# Mutating an antibody Fv against a DUF433 protein

The target was a DUF433 domain-containing protein from a Candidatus Woesearchaeota archaeon.

Target sequence: MVQIVRNSRICGGKACIEGTRIRVIDVIERYKILNESPEDIAEGFAIDIDAVFAAISYYYKHVSEIKNEIDQDKEFVKRMRKELVHAT

Starting Fv, numbered sequentially along each chain: VH: QVQLVQSGAEVKETGESLNISCKVSGNISSNLYISWVRQMPGNGLEWMGRINLGKSRINYRPSFQGHVTISADKSTSTAYLQWRSLKASDTAMYYCARPRQPYISIDDDDPDFDIWGQGTMVTVSS VL: EIVMTQSPLTLPVTPGAPASISCRSSQSVYYAAGMYGLDWYLQKPGQSPQLLIYLASNRASGVPDRFSGSGSGTDFTLKISRVEAEDVGVYYCMQRFRKYDFGQGTRLEIK

The two are predicted to dock like this:
């Protein structure tokens, strides 16, 4: 079973998919902001779809924690606005 | 260290079936995707699709879906590309590959380069 | 599918001179963590493709530092500071934002 882990040496201590450097917020960025399906996200990161669902599940169980991580990444908001403009 | 070894060159006629293979050897992760890439004579690279060897999950480029079949045999760690009825336009070099997977590995000693098979030349005459 | 457009398609270069190859995507190829899913490959004559640059600007292991990549969003560039005879081949950009799409290729030739 895929786990979400925190390791200070990997992903700056942010919540990540075990065995990768893919953060929960990276999955949520694609899922909620870019409106990608879990299947498309799995294809984009070349990971198993259960890892994608684990990250999404973790987000909904830890909303305040993950929203705090997003807020700490001020460039996250700027990137999403730029990418949404280019995508349209 | 992972290696991709493809089956040998094929000379076929229009209408024949064909199955070419890509054997994965070495230390294999549980989340290994193998892609098939076509290169028609004198032309560039075209990604055709990929398969997860462990889960047998398949993604096709839409233009190739229905025209080829991608499959795998988990017990032999082999990916396959299959045609039921070859056309002259199927003449091409076919590569299997595992493009580099950034953010999949956390080990500093993991290779950060792509892995490509040697290619299988398929020639289809009428 | 994301259309990847390379320019030029053929690039004759005097040995020792710099070279620059452009790749434009039909939409953003943002990958993760502020990085863009744009890789560069070289296919030398008679060989399988080999990775040069990943995520727009990172050199793969063993790639000489005369190769560099840059760009963001939809516009990306591969530069070779001083072209050598061994650099002859076809250069491809590839997006990895969603599945894979290659550019048409740029054939680098020594003149």
């Amino acid at each position: 079973m895929v786990q979400i882990v925190r390791n200070s040496r990997i992903c700056g201590g942010k919540a990540c998919i075990e065995g990768t450097r893919i953060r929960v917020i990276d999955v949520i960025e694609r899922y909620k902001i870019l409106n990608e399906s879990p299947e498309d996200i799995a294809e984009g990161f070349a990971i198993d779809i259960d890892a994608v669902f684990a990250a999404i599940s973790y987000y909904y169980k830890h909303v305040s924690e993950i929203k705090n991580e997003i807020d700490q990444d001020k460039e996250f908001v700027k990137r999403m606005r730029k990418e949404l403009v280019h995508a349209t | 260290q992972v290696q991709l070894v493809q089956s040998g060159a094929e000379v076929k006629e229009t209408g024949e079936s064909l199955n070419i293979s890509c054997k994965v050897s070495g230390n294999i992760s549980s989340n290994l995707y193998i892609s098939w890439v076509r290169q028609m004579p004198g032309n560039g690279l075209e990604w055709m699709g990929r398969i997860n060897l462990g889960k047998s999950r398949i993604n096709y480029r839409p233009s190739f879906q229905g025209h080829v079949t991608i499959s795998a045999d988990k017990s032999t760690s082999t990916a396959y590309l299959q045609w039921r009825s070859l056309k002259a336009s199927d003449t091409a070099m076919y590569y299997c590959a595992r493009p580099r997977q950034p953010y999949i590995s956390i080990d500093d000693d993991d290779p950060d380069f792509d892995i490509w098979g040697q290619g299988t030349m398929v020639t289809v005459s009428s | 599918e994301i259309v990847m457009t390379q320019s030029p398609l053929t690039l004759p270069v005097t040995p020792g001179a710099p070279a620059s190859i452009s790749c434009r995507s039909s939409q953003s190829v943002y990958y993760a963590a502020g990085m863009y899913g744009l890789d560069w490959y070289l296919q030398k004559p008679g060989q399988s493709p080999q990775l040069l640059i990943y995520l727009a600007s990172n050199r793969a292991s063993g790639v000489p530092d005369r190769f560099s990549g840059s760009g963001s969003g939809t516009d990306f560039t591969l530069k070779i500071s001083r072209v050598e005879a061994e650099d002859v081949g076809v250069y491809y950009c590839m997006q990895r934002f969603r599945k894979y799409d290659f550019g048409q290729g740029t054939r680098l030739e020594i003149k």

Nothing was measured: all structures and binding effects were computed.

## Candidate 1

VH I104N replaced an isoleucine that grazed target Ile22. VL Y30D removed a tyrosine hydrogen-bonded to target Glu29 and Arg79, and VL F97Y altered a ring resting on target Arg30 and Glu36. The result was a large predicted loss, with no reliable pose. Aspartate near the target's Glu29 may have been repelled.

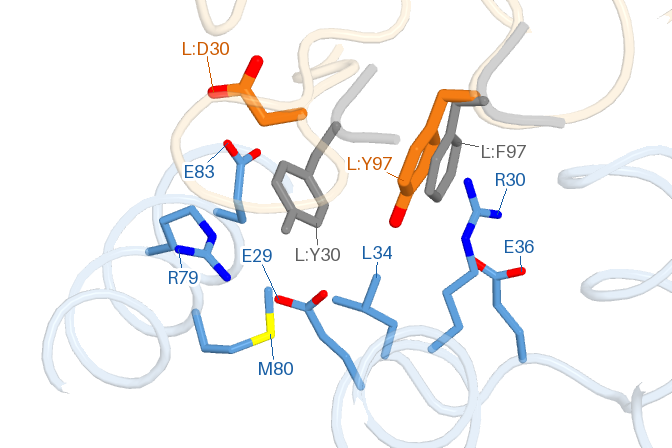
VL F97Y and Y30D overlaid on the earlier pose near target Glu29, Arg30 and Arg79, with old side chains gray, new ones orange and target residues blue. In every panel, a dashed line is a polar contact in that particular model; the text goes by what most predictions agree on, which may be fewer bonds.

## Candidate 2

VH R57K altered a salt bridge to target Asp48, VH S105D changed a serine brushing target Arg21, and VL Y30R replaced the tyrosine against target Glu29 and Arg79. The modelled interaction got much weaker, and the Fv could not be placed with confidence. Perhaps neither charge could substitute for the VL Tyr30 ring.

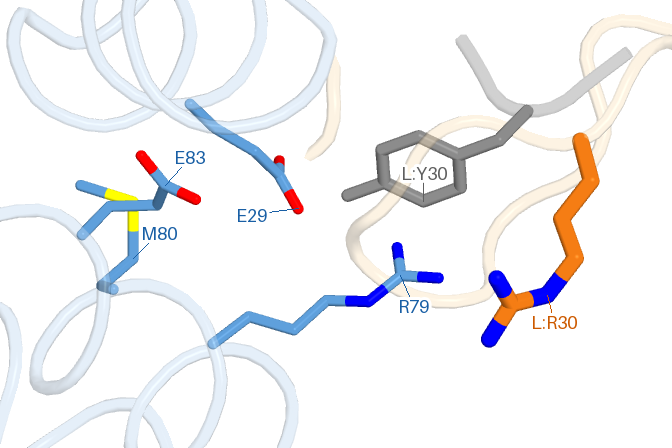
VL Y30R near target Glu29 and Arg79.

## Candidate 3

VH R50H replaced an arginine hydrogen-bonded to the backbone of target Glu43. VH N59A changed a residue without steady contact, and VH I104L one that grazed target Ile22. Together they were predicted to boost binding greatly, and all were carried forward as the running best.

The pose shifted. VH His50 hydrogen-bonded to target Glu43, VH Ala59 brushed the same residue, and VH Leu104 lightly touched target Gly19. VH Arg57 traded target Asp48 for salt bridges with Asp40 and Glu43, while VH Asp108 lost its bridge to target Arg21. The smaller side chains may have allowed a better fit against the acidic helix, though no mutation could be credited alone.

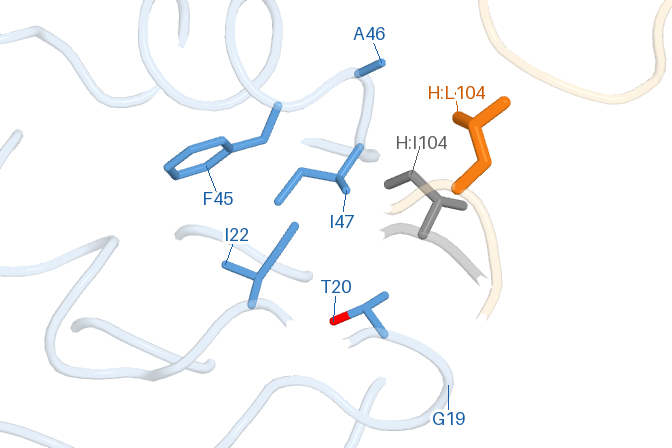
VH I104L near target Gly19, Ile22 and Phe45.

## Candidate 4

VH N31R changed a residue skimming target Ala46 to Asp48, and VH N52R one with no steady partner. VL F97V removed a ring lying on target Arg30 and Leu34. This was predicted to be very harmful. VH Arg52 paired with target Asp48, but VH Arg57 lost its salt bridges and VL Val97 hardly reached the target. The new charge pair apparently could not repay those losses.

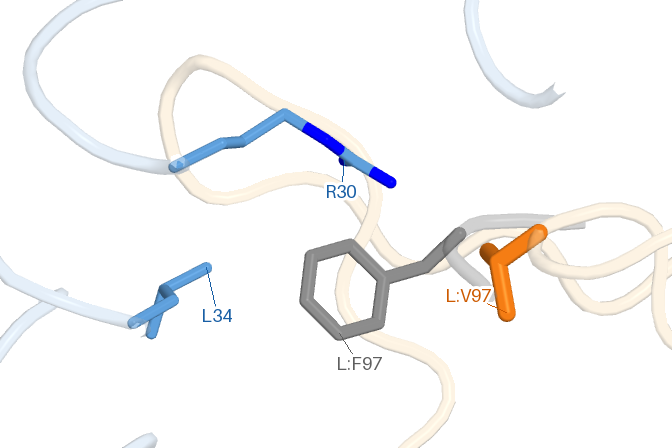
VL F97V near target Arg30 and Leu34.

## Candidate 5

VH N31R was joined by VH S105G, at a serine brushing target Gly19 and Arg21, and VH I106P. VH Ile106 had lain against target Ile10 and Gly19 to Arg21, with a backbone hydrogen bond to Gly19. A predicted loss followed. VH Arg31 and Gly105 formed hydrogen bonds to target Ala46 and Arg21 respectively, but VH Pro106 kept only packing on target Gly19. Proline lacks a backbone NH, which plausibly cost the bond.

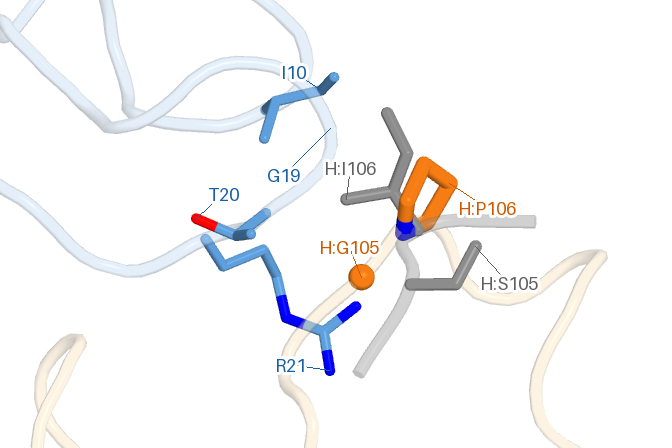
VH I106P and S105G beside target Ile10, Gly19 and Arg21.

## Candidate 6

VL Y30F removed the hydroxyl of a tyrosine now hydrogen-bonded to target Arg23 and Asp26. VL F97Y added one to the ring on target Arg30 and Leu34, and VL R98W replaced an arginine paired with target Glu36. Binding was predicted to diminish sharply, and no dependable pose emerged. Exchanging a salt bridge for a bulky neutral ring was one possible cause.

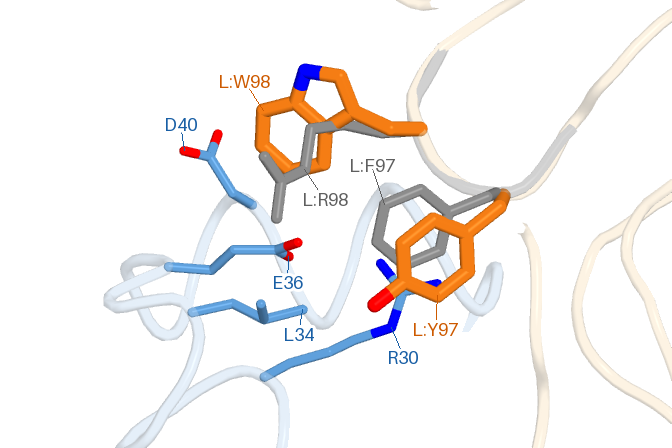
VL R98W and F97Y overlaid on the earlier pose near target Arg30, Leu34 and Glu36.

## Candidate 7

VH Y33A removed a ring resting on target Glu43, and VH Y103L one grazing target Arg21. VL Y31R replaced a tyrosine that lay on target Phe45 and hydrogen-bonded to the Gly44 backbone. The modelled interaction got weaker. VL Arg31 preserved both contacts, but neither new VH residue held the target, and VL Tyr30 lost its bond to target Asp26. Reduced packing may have contributed.

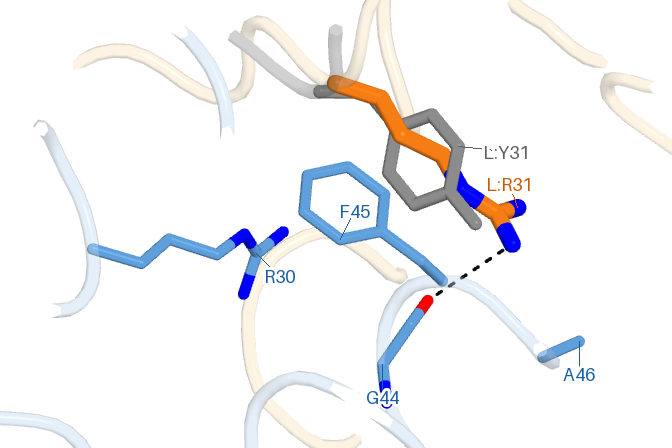
VL Y31R near target Gly44 and Phe45.

## Candidate 8

VH R57Y removed the charge facing target Asp40 and Glu43. VH I106L reshaped the side chain on the target's Gly19 loop, and VL Y30Q replaced the tyrosine contacting target Arg23, Asp26 and Arg79. The predicted loss was large, and the pose uncertain. Neutral tyrosine could not form arginine's salt bridges, a likely part of the cost.

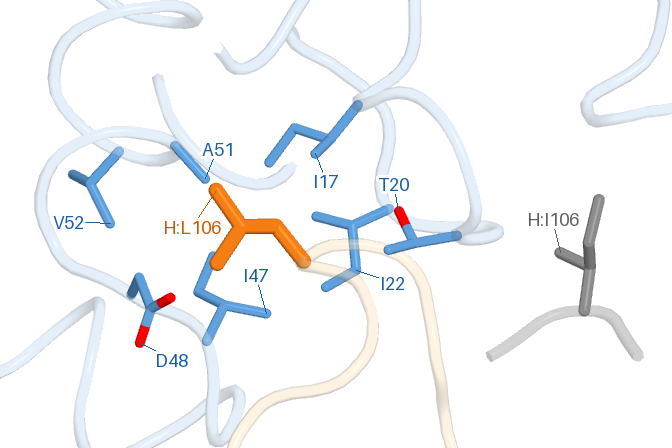
VH I106L overlaid on the earlier pose near target Thr20, Ile22 and Ile47.

## Candidate 9

VH Y33I changed the ring on target Glu43, VH R57H the arginine bridging to target Asp40 and Glu43, and VL F97V the ring on target Arg30 and Leu34. The combination was predicted to be very harmful and gave no trustworthy placement. Histidine is short and mostly neutral, but the earlier lysine candidate also fared badly, so arginine's shape may have mattered alongside its charge.

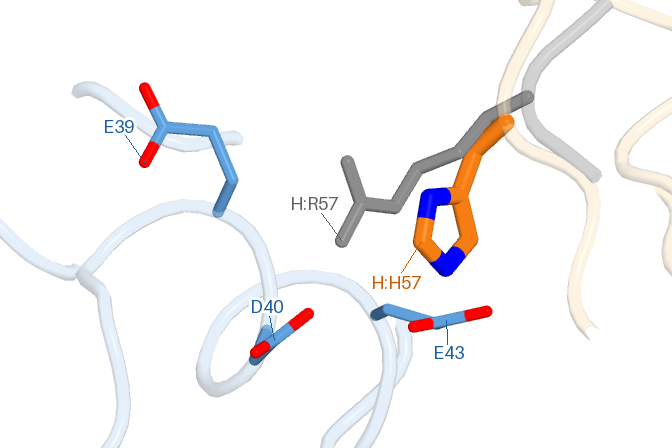
VH R57H overlaid on the earlier pose near target Glu39, Asp40 and Glu43.

## Candidate 10

VL Y30F altered the tyrosine bonded to target Arg23 and Asp26, VL Y31W the one against target Gly44 and Phe45, and VL G34E a glycine skimming target Arg23. The modelled interaction became far weaker. VL Phe30 still lay on target Arg79, and VL Trp31 on target Ile22 and Phe45, but their hydrogen bonds vanished. VL Glu34 found no partner. Packing alone seemed insufficient.

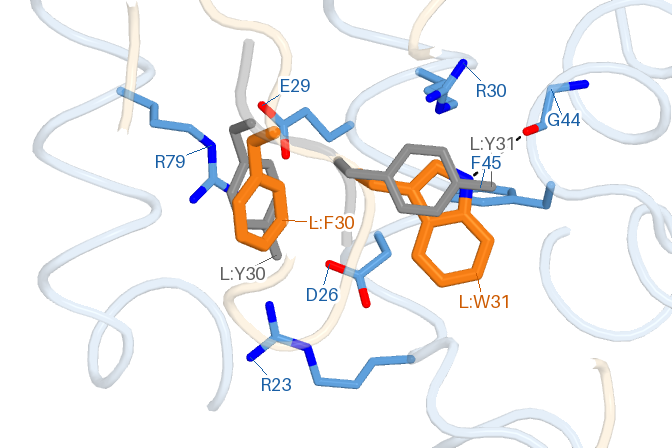
VL Y30F and Y31W near target Arg23, Asp26, Gly44 and Phe45.

## Candidate 11

VH Y33I again replaced the ring on target Glu43. It came with VH Y103R, at a residue grazing target Arg21, and VL V29L, at one without steady contact. This brought a predicted gain, and the candidate became the running best, with all three mutations kept.

VH Ile33 still rested on target Glu43, while VH Arg103 and VL Leu29 had no steady partners. VL Tyr30 even lost its bond to target Arg23, so the contacts did not explain the gain. The result did suggest that candidate 9 had suffered from its other mutations.

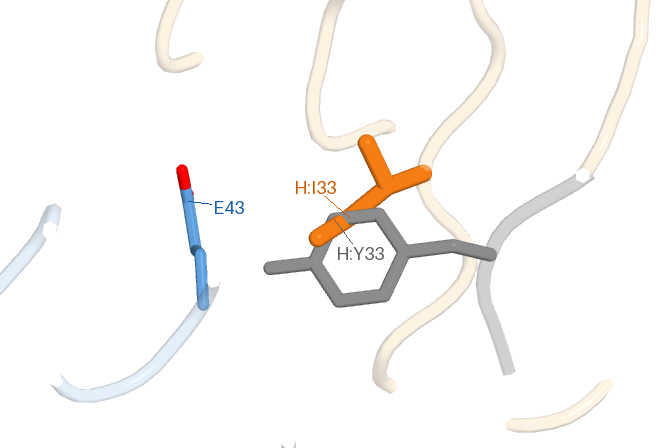
VH Y33I beside target Glu43.

## Candidate 12

VH N31R changed a residue now clear of the target. VH I106P replaced the isoleucine on target Ile10, Gly19 and Thr20, and VL Y31W the tyrosine against target Gly44 and Phe45. Binding was predicted to diminish. VH Arg31 gained a salt bridge with target Asp48 and VL Trp31 kept the tyrosine's contacts, but VH Pro106 disengaged. Losing that hold on the loop probably outweighed the bridge.

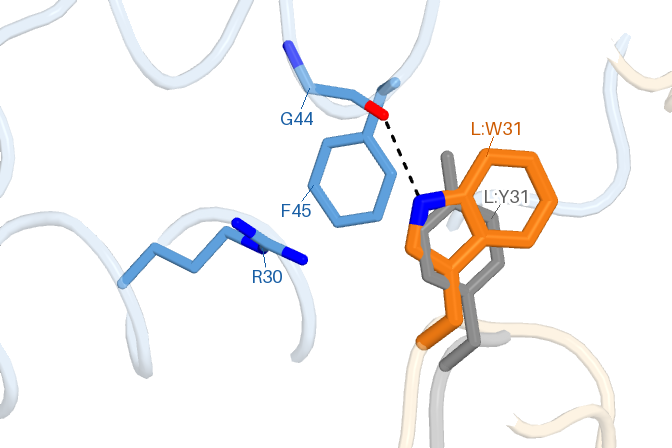
VL Y31W near target Gly44 and Phe45.

## Candidate 13

VH I106P, at the target's Gly19 loop, and VL Y31W, at target Gly44 and Phe45, were combined with VH D110E, at a residue lacking steady contact. A large predicted loss resulted. The pose moved, neither new VH residue engaged, and VL Trp31 had no bond to target Gly44. That missing bond, and the absence of VH Arg31's bridge, may explain the steeper fall than in candidate 12.

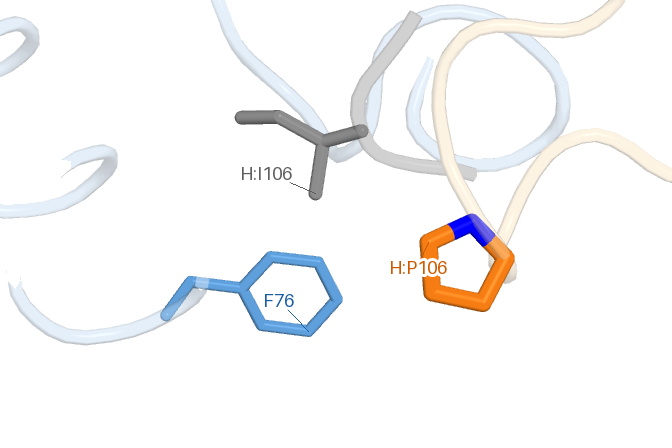
VH I106P near target Phe76, with the old binder overlaid on the new pose.

## Candidate 14

VH N52R replaced an asparagine now hydrogen-bonded to target Glu43. It was accompanied by VH N31R, away from the target, and VL Y31W, against target Gly44 and Phe45. The set was predicted to be harmful. VH Arg31 reached target Asp48 and VL Trp31 retained the old contacts, but VH Arg52 touched nothing steadily. Arginine was perhaps too long to take over asparagine's bond.

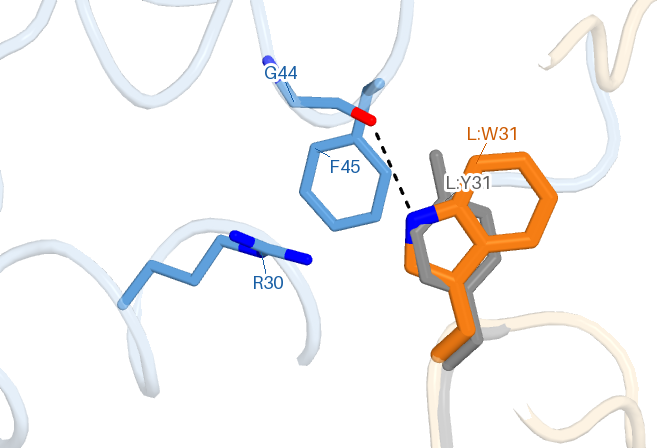
VL Y31W beside target Arg30, Gly44 and Phe45.

## Candidate 15

VH I33T changed the residue on target Glu43, and VL Y30F a tyrosine now resting on target Glu75. VL R98Y removed an arginine that paired with target Glu36 and bonded to the Leu34 backbone. The modelled interaction weakened greatly, leaving no credible pose. As with tryptophan, a neutral ring probably could not replace that arginine.

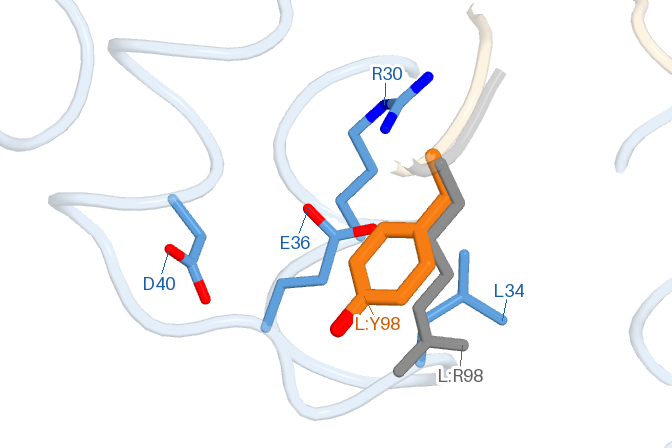
VL R98Y overlaid on the earlier pose near target Leu34 and Glu36.

## Candidate 16

VH L104F enlarged a leucine that now lay on target Ile22 and Phe45 and shared a backbone hydrogen bond with Arg21. VL Y36W changed a ring grazing target Glu75, and VL R98A truncated the partner of target Glu36. The predicted loss was large. VH Phe104 kept the leucine's contacts and VL Trp36 remained peripheral, but VL Ala98 hardly touched target Glu36 and VL Tyr31 left target Phe45. The missing salt bridge was again a likely contributor.

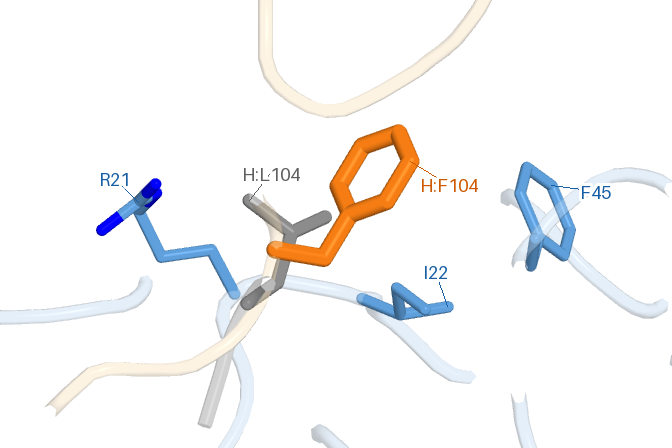
VH L104F near target Arg21, Ile22 and Phe45.

## What the target wants

Candidate 11 was the overall best, a large predicted gain over the start, with a moderately confident interface. It carried VH Y33I, R50H, N59A, Y103R and I104L, plus VL V29L.

Final sequence: VH: QVQLVQSGAEVKETGESLNISCKVSGNISSNLIISWVRQMPGNGLEWMGHINLGKSRIAYRPSFQGHVTISADKSTSTAYLQWRSLKASDTAMYYCARPRQPRLSIDDDDPDFDIWGQGTMVTVSS VL: EIVMTQSPLTLPVTPGAPASISCRSSQSLYYAAGMYGLDWYLQKPGQSPQLLIYLASNRASGVPDRFSGSGSGTDFTLKISRVEAEDVGVYYCMQRFRKYDFGQGTRLEIK

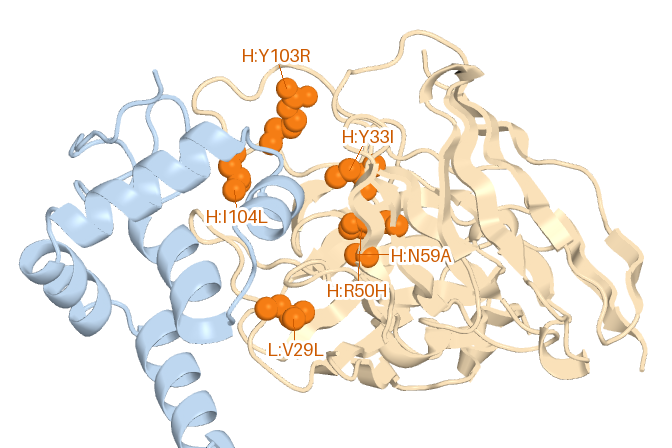
The final complex, with the target pale blue, the Fv pale orange and the mutated side chains as orange spheres.

Because mutations always came in groups, each preference was an inference. The predictions favored positive side chains facing the target's acidic patch: VH Arg57 at Asp40 and Glu43, VL Arg98 at Glu36, and VL Lys99 at Asp40. Target Glu43 also suited compact hydrogen-bonding partners, VH His50 and Asn52, with VH Ile33 packed alongside.

They favored aliphatic VH Leu104 and Ile106 along the target's loop from Gly19 to Ile22, combining packing with backbone hydrogen bonds. Aromatic residues completed the interface: VL Tyr30 on target Glu75, VL Tyr31 at target Gly44 and Phe45, and VL Phe97 on target Arg30, Leu34 and Arg79.

The predictions argued against proline at VH 106 and against trading VH Arg57 or VL Arg98, or the aromatics VL Tyr30, Tyr31 and Phe97, even for close relatives where those were tried. Added arginines reaching for target Asp48 never made up for the changes that came with them.